# Substitutions in a minibinder against a rhodanese-like domain

The surface covered by this binder was a patch of helices and loops, with charged side chains, glutamines, small nonpolar residues and exposed glycine backbone. It belonged to a rhodanese-like domain-containing protein from Cytophagales. All structures and binding effects described here were computed, not measured in a laboratory.

Target sequence: MKTIRFYFAFFLLLINIAAWAQDAPKNLNAQQAAQLLQTDKGIVVLDVRTPAEFQGGHLKNAVNIDYKAADFEQQLAKLDHSKPYLVHCAVGGRSTKTLPVLQKLGFQNVRHLDGGIQAWQQAGLPVVK

The binder had 63 residues, with two helices joined by a loop. Each candidate was made from the current lead, initially the starting design, and compared with it.

Starting binder sequence: LKEAKEAFKKASKALFEEVQKFAKENIDDDEAQELAAKINQEVIAYQQKMDKLFEKLEKLEQQ

Predicted complex (target, then binder):
């Protein structure tokens, strides 16, 4: 029964590919994001707000790349795509639009802060200047 | 005093959440995103100011 074993092995391979392609949820609330940052110090916080917004208060050690910059995608391309990222903006709009750009650029581990830095602040979590 | 503090926290949280909902429902509208961010920035700032004031009043009440 060679053909039955062959279909079974192929079916198991397809199941593993599908499970691997359905990675963990990438959208975190503020508490989940804070816990993630506390447990994994290698995560890069990517803040896609304007420089003025960033200077008014940002997450500790955040990298600021302005979503509205004419060379936004070129600046993203210079980042290390193998590192894990947590991407946010003020309320989630600009950062949500950034996710497909990061996927296109080959970023391998991207998470999103749902509701942006304002949700972070509403949860009582700290910012720096 | 405790009841007034909790009423403020409940009302300001409800406003914050409604504005965030509006922003999520209008993710492709730049003006909606900017206005929602402005409103909730003011809500957060006011919540922080009021928390400090309530803390001071609570300390005076304990005297």
């Amino acid at each position: 029964m060679k053909t039955i074993r062959f279909y079974f092995a192929f079916f198991l391979l397809l199941i593993n590919i599908a499970a691997w392609a359905q990675d963990a949820p990438k959208n975190l609330n503020a508490q989940q994001a804070a816990q993630l940052l506390q447990t994994d110090k290698g995560i890069v916080v990517l803040d896609v707000r304007t420089p003025a917004e960033f200077q008014g208060g940002h997450l500790k050690n955040a990298v600021n790349i302005d979503y509205k910059a004419a060379d936004f995608e070129q600046q993203l391309a210079k980042l290390d795509h193998s590192k894990p990222y947590l991407v946010h903006c003020a309320v989630g709009g600009r950062s949500t639009k950034t996710l497909p750009v990061l996927q296109k650029l080959g970023f391998q581990n991207v998470r999103h802060l749902d509701g942006g830095i304002q949700a972070w602040q509403q949860a009582g979590l700290p910012v720096v200047k | 005093l405790k009841e007034a503090k909790e009423a403020f926290k409940k009302a300001s949280k409800a406003l914050f959440e409604e504005v965030q909902k509006f922003a999520k429902e209008n993710i492709d509208d730049d003006e909606a995103q900017e206005l929602a961010a402005k409103i909730n920035q003011e809500v957060i700032a006011y919540q922080q100011k009021m928390d400090k004031l309530f803390e001071k009043l609570e300390k005076l009440e304990q005297q």

## Q33D

In binder helix 2, Q33 hydrogen-bonded to the backbone of target G93. With aspartate there, predicted affinity fell sharply. No reliable binding arrangement emerged, so the cause was uncertain; the shorter side chain may have been poorly positioned in this particular sequence.

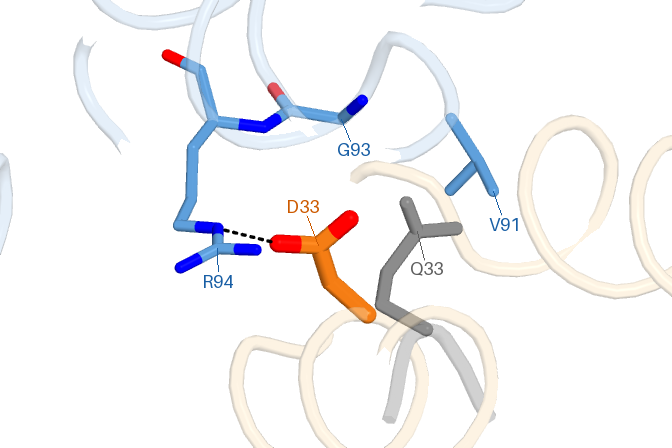
Q33D is shown near target V91, G93 and R94, with the old side chain gray, the new one orange and target residues blue. Each close-up shows one of several predicted models, with close polar atoms joined by dashes; the text goes by what most predictions agree on, which may be fewer bonds.

## Q47L

Farther along helix 2, Q47 formed a hydrogen bond with target Q122. Leucine was predicted to destabilize the complex. Its placement was uncertain, but a hydrocarbon side chain cannot make that bond, which probably mattered.

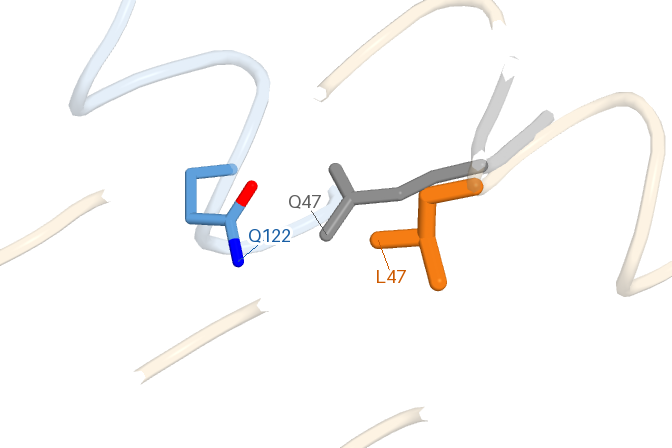
Q47L is shown beside target Q122.

## K13R + E34Q

Binder K13, in helix 1, grazed target Q122, while E34, in helix 2, formed a salt bridge with target K68. The pair was predicted to be harmless but brought no gain, and the current lead stayed. R13 and Q34 only brushed those same partners, suggesting that the bridge was dispensable.

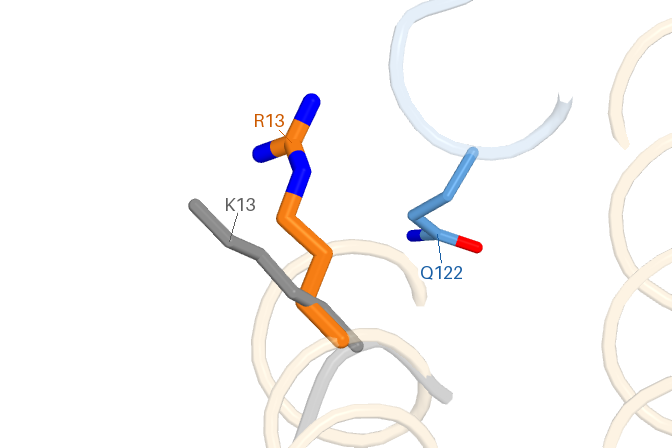
K13R is shown beside target Q122.

## D30R + Q41E

In helix 2, D30 formed a salt bridge with target K97, and Q41 lightly contacted target Q118 and Q121. The predicted effect was strongly negative. The candidate could not be placed reliably. Repulsion between arginine and target K97 was a plausible cause, though neither substitution was tested alone.

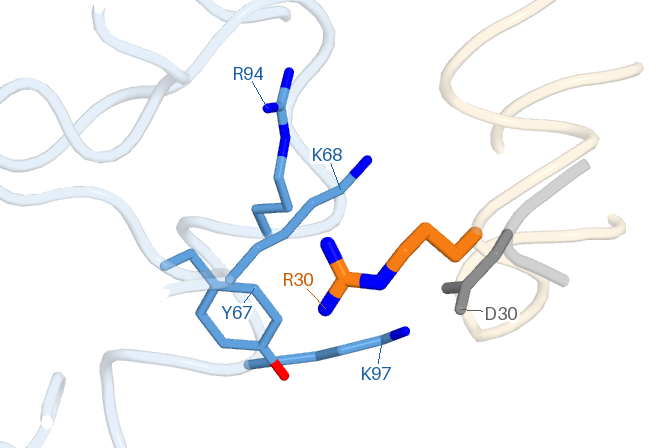
D30R, laid onto the earlier design's pose, is shown with target Y67, K68, R94 and K97.

## I27W

Binder loop residue I27 rested against target G93 and T96 and made a backbone hydrogen bond with target K97. Predicted affinity rose with tryptophan, and this candidate became the current lead.

W27 lay against target T96 and K97, and binder Q33 gained contact with target V91. The broad ring probably covered the threonine and the lysine's hydrocarbon stem well enough to offset the lost hydrogen bond.

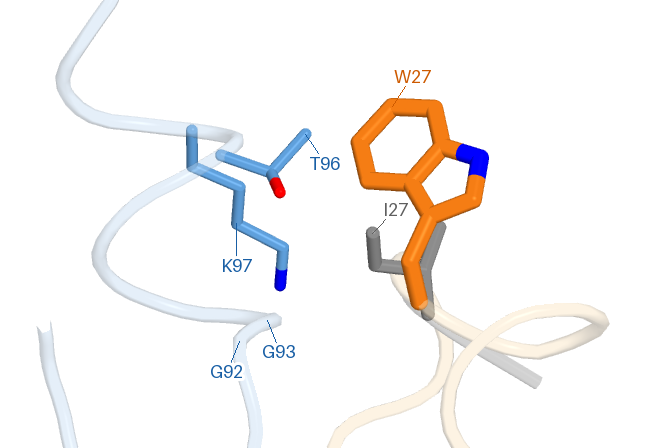
I27W is shown with target G92, G93, T96 and K97.

## D29N + Q41Y

D29, in the binder loop, had no lasting target contact, and binder Q41 only skimmed target Q118. Together the substitutions were predicted to stabilize the complex, and both joined W27 in the current lead.

N29 remained unengaged, whereas Y41 hydrogen-bonded to target R49 and E53 and nestled against target E53, A90 and Q118. Binder Q33 lost its contact with target V91. Tyrosine's ring and hydroxyl likely suited this mixed polar and nonpolar patch, although this candidate did not separate the two substitutions.

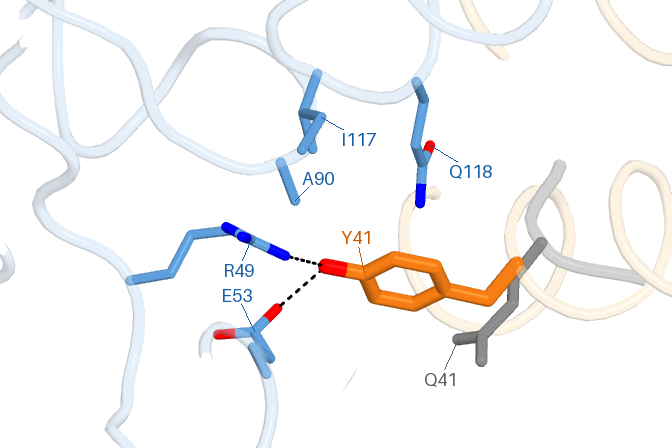
Q41Y is shown with target R49, E53, A90, I117 and Q118.

## W27Q + A37V

Binder W27 covered target T96 and K97, while A37, in helix 2, made a backbone hydrogen bond with target Q118. This candidate scored far below the current lead.

Q27 contacted target G93 and made a backbone hydrogen bond with target K97. V37 kept its bond and pressed against target A90 and V91. However, binder D30 lost its bridge to target K97, and binder Q33 lost its hold on target G93. Removing the ring, adding valine's bulk, or both may have displaced the start of helix 2.

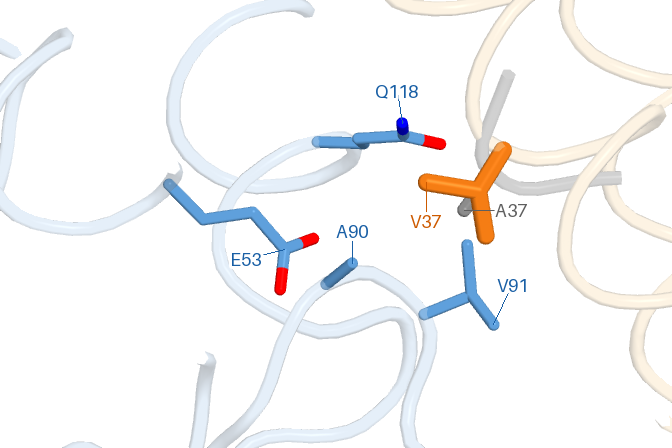
A37V is shown with target E53, A90, V91 and Q118.

## F16Y

In helix 1, F16 sat against target Q118, A119 and Q122. Adding a hydroxyl was predicted to be very harmful. No dependable model of the complex resulted; perhaps the site lacked room or a partner for that polar group.

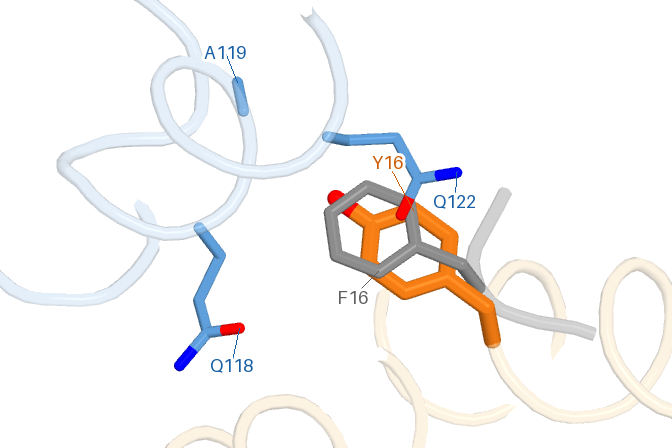
F16Y is shown with target Q118, A119 and Q122.

## I44L

I44, in helix 2, leaned on target Q118 and Q121. Its isomer leucine lowered predicted affinity. L44 kept those contacts and reached target Q122, but binder Y41 lost its hydrogen bonds to target R49 and E53 and its packing against the latter. In this sequence, the altered branching may have disturbed the nearby tyrosine.

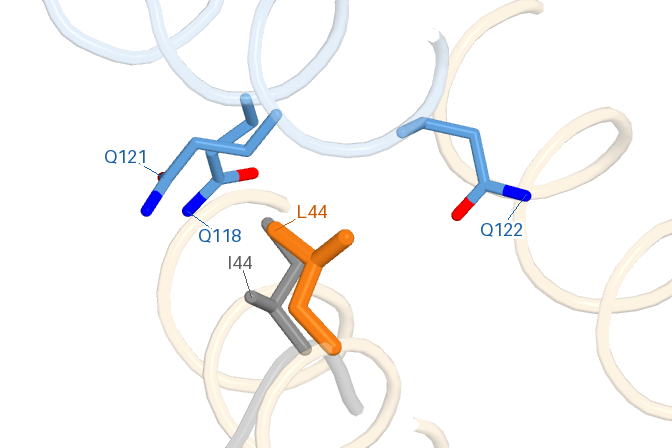
I44L is shown with target Q118, Q121 and Q122.

## Y41L

Binder Y41 hydrogen-bonded to target R49 and E53 and also contacted target A90 and Q118. With leucine, predicted affinity fell steeply. L41 retained only a glancing contact with target Q118. Because binder N29 was still present, this supported tyrosine as the source of the earlier gain and suggested that hydrophobicity alone was insufficient.

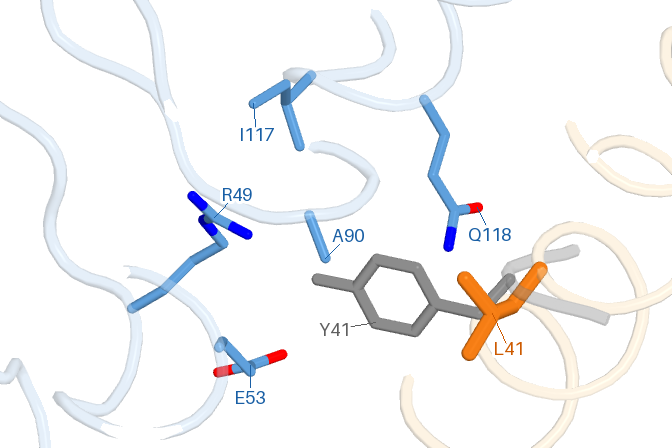
Y41L is shown with target R49, E53, A90, I117 and Q118.

## F16L

Leucine replaced the binder ring that lay against target Q118, A119 and Q122. The substitution was predicted to destabilize the complex greatly, and the binding geometry was unresolved. Together with F16Y, this suggested a site suited to a flat, entirely nonpolar ring.

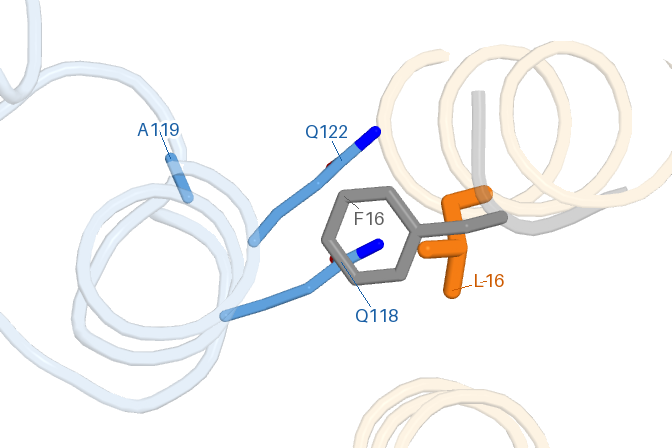
F16L is shown with target Q118, A119 and Q122.

## D28E + Q33D

Binder loop residue D28 grazed target K97, while binder Q33 rested on target G93 and hydrogen-bonded to its backbone. The predicted effect was positive, and both substitutions entered the current lead.

E28 made a backbone hydrogen bond with target K97. D33 kept the bond to target G93 and added a salt bridge with target R94, a natural partner for an acid. Yet Q33D alone had scored far below the starting design. E28, or the previously retained W27, N29 and Y41, may have helped position the aspartate, so neither new substitution could take sole credit.

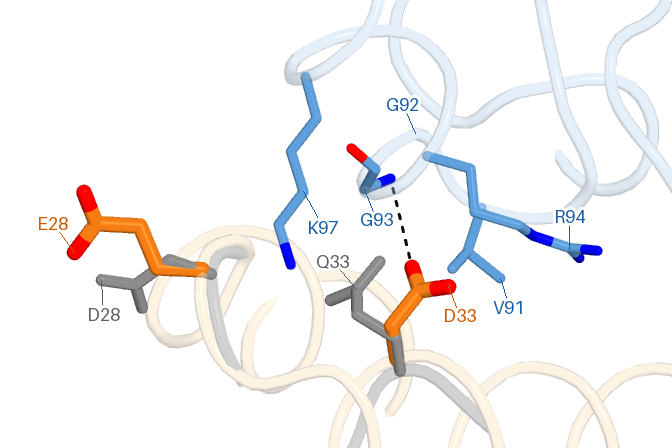
D28E + Q33D is shown with target V91, G92, G93, R94 and K97.

## I44L + D51N

In helix 2, I44 still contacted target Q118 and Q121, while D51 had no persistent partner. This candidate scored level with the current lead and was not kept. L44 again added target Q122, and N51 stayed unengaged. This time binder Y41 kept its contacts, possibly explaining why leucine was tolerated.

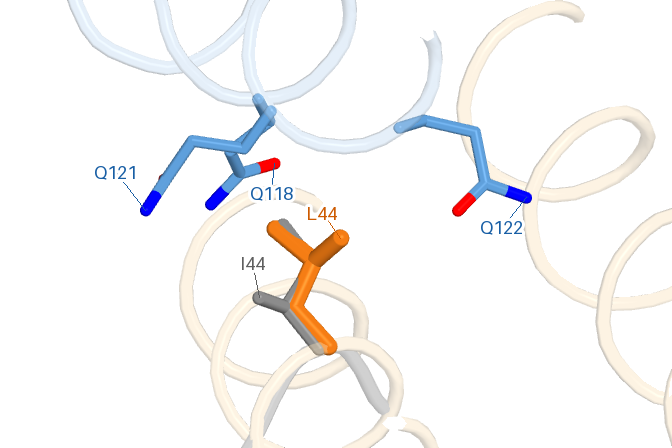
I44L is shown beside target Q118, Q121 and Q122.

## Q20R

In helix 1, Q20 lay against target G115 and hydrogen-bonded to its backbone. Arginine caused a large fall in predicted affinity. The new contacts could not be established, but a longer, charged side chain may have fitted poorly so close to the target's main chain.

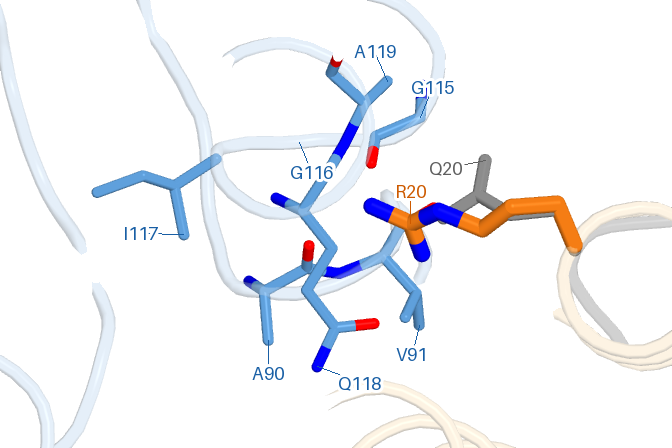
Q20R, laid onto the earlier design's pose, is shown with target A90, V91 and G115 through A119.

## A37V + Y41S

Binder A37 touched target V91 and made a backbone hydrogen bond with target Q118; binder Y41 engaged target R49, E53, A90 and Q118. The combination was predicted to be severely harmful, and no trustworthy arrangement was found. Serine was probably too short to replace tyrosine, and valine may have crowded the interface, but their effects were not separated.

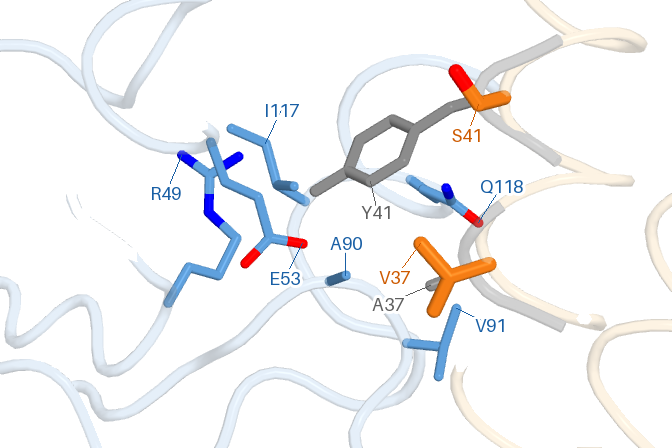
A37V + Y41S is shown with target R49, E53, A90, V91, I117 and Q118.

## K38E + I44L

K38, in helix 2, made no sustained target contact, while binder I44 met target Q118 and Q121. Predicted affinity was essentially unchanged, so the current lead stood. E38 remained free, L44 again reached target Q122, and binder E34 regained a salt bridge with target K68, which once more appeared to add little.

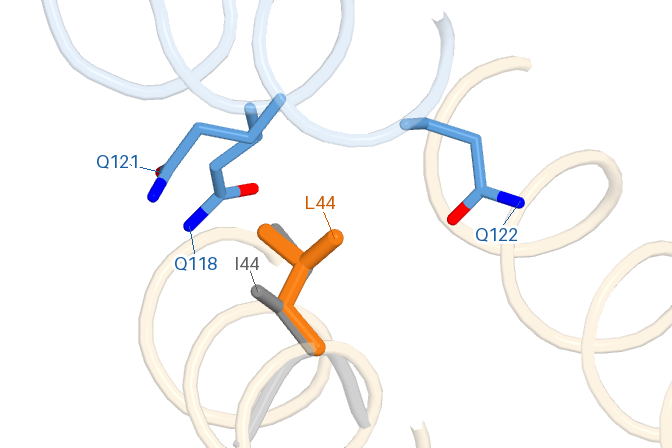
I44L is shown against target Q118, Q121 and Q122.

## The resulting design

The best design carried I27W + D28E + D29N + Q33D + Q41Y. It scored far above the starting design, and its interface was predicted with confidence.

Final binder sequence: LKEAKEAFKKASKALFEEVQKFAKENWENDEADELAAKINYEVIAYQQKMDKLFEKLEKLEQQ

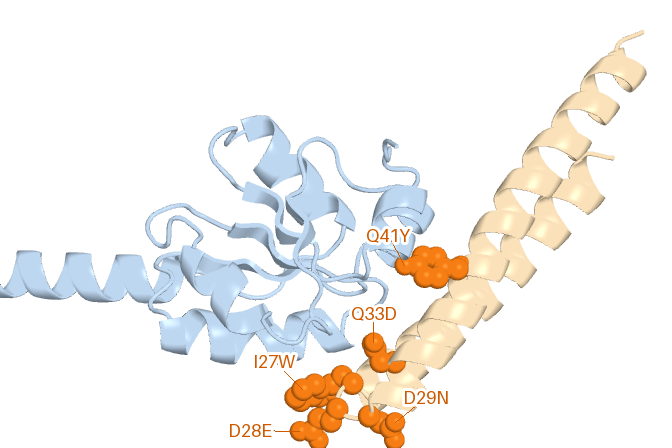
The whole final complex is shown with the target pale blue, the binder pale orange and side chains differing from the start as orange spheres.

## What this target wanted from a binder

The predictions favored three aromatic binder residues: phenylalanine at 16 against target Q118, A119 and Q122; tryptophan at 27 over target T96 and K97; and tyrosine at 41, reaching target R49 and E53.

Around these, they favored binder glutamines at 20 and 47, hydrogen-bonded to target G115 and Q122 respectively, and acids at 28, 30 and 33 facing target R94 and K97. D33 was favored only alongside the other retained substitutions. Alanine at 37 and isoleucine at 44 remained the safer choices. Binder A23 and K24 contacted target V91 and D114 but were never varied.

The predictions argued against tyrosine or leucine at binder position 16, arginine at 20, leucine at 47 and smaller replacements for Y41. Arginine at 30 and valine at 37 also looked risky, though each was tried only in combination.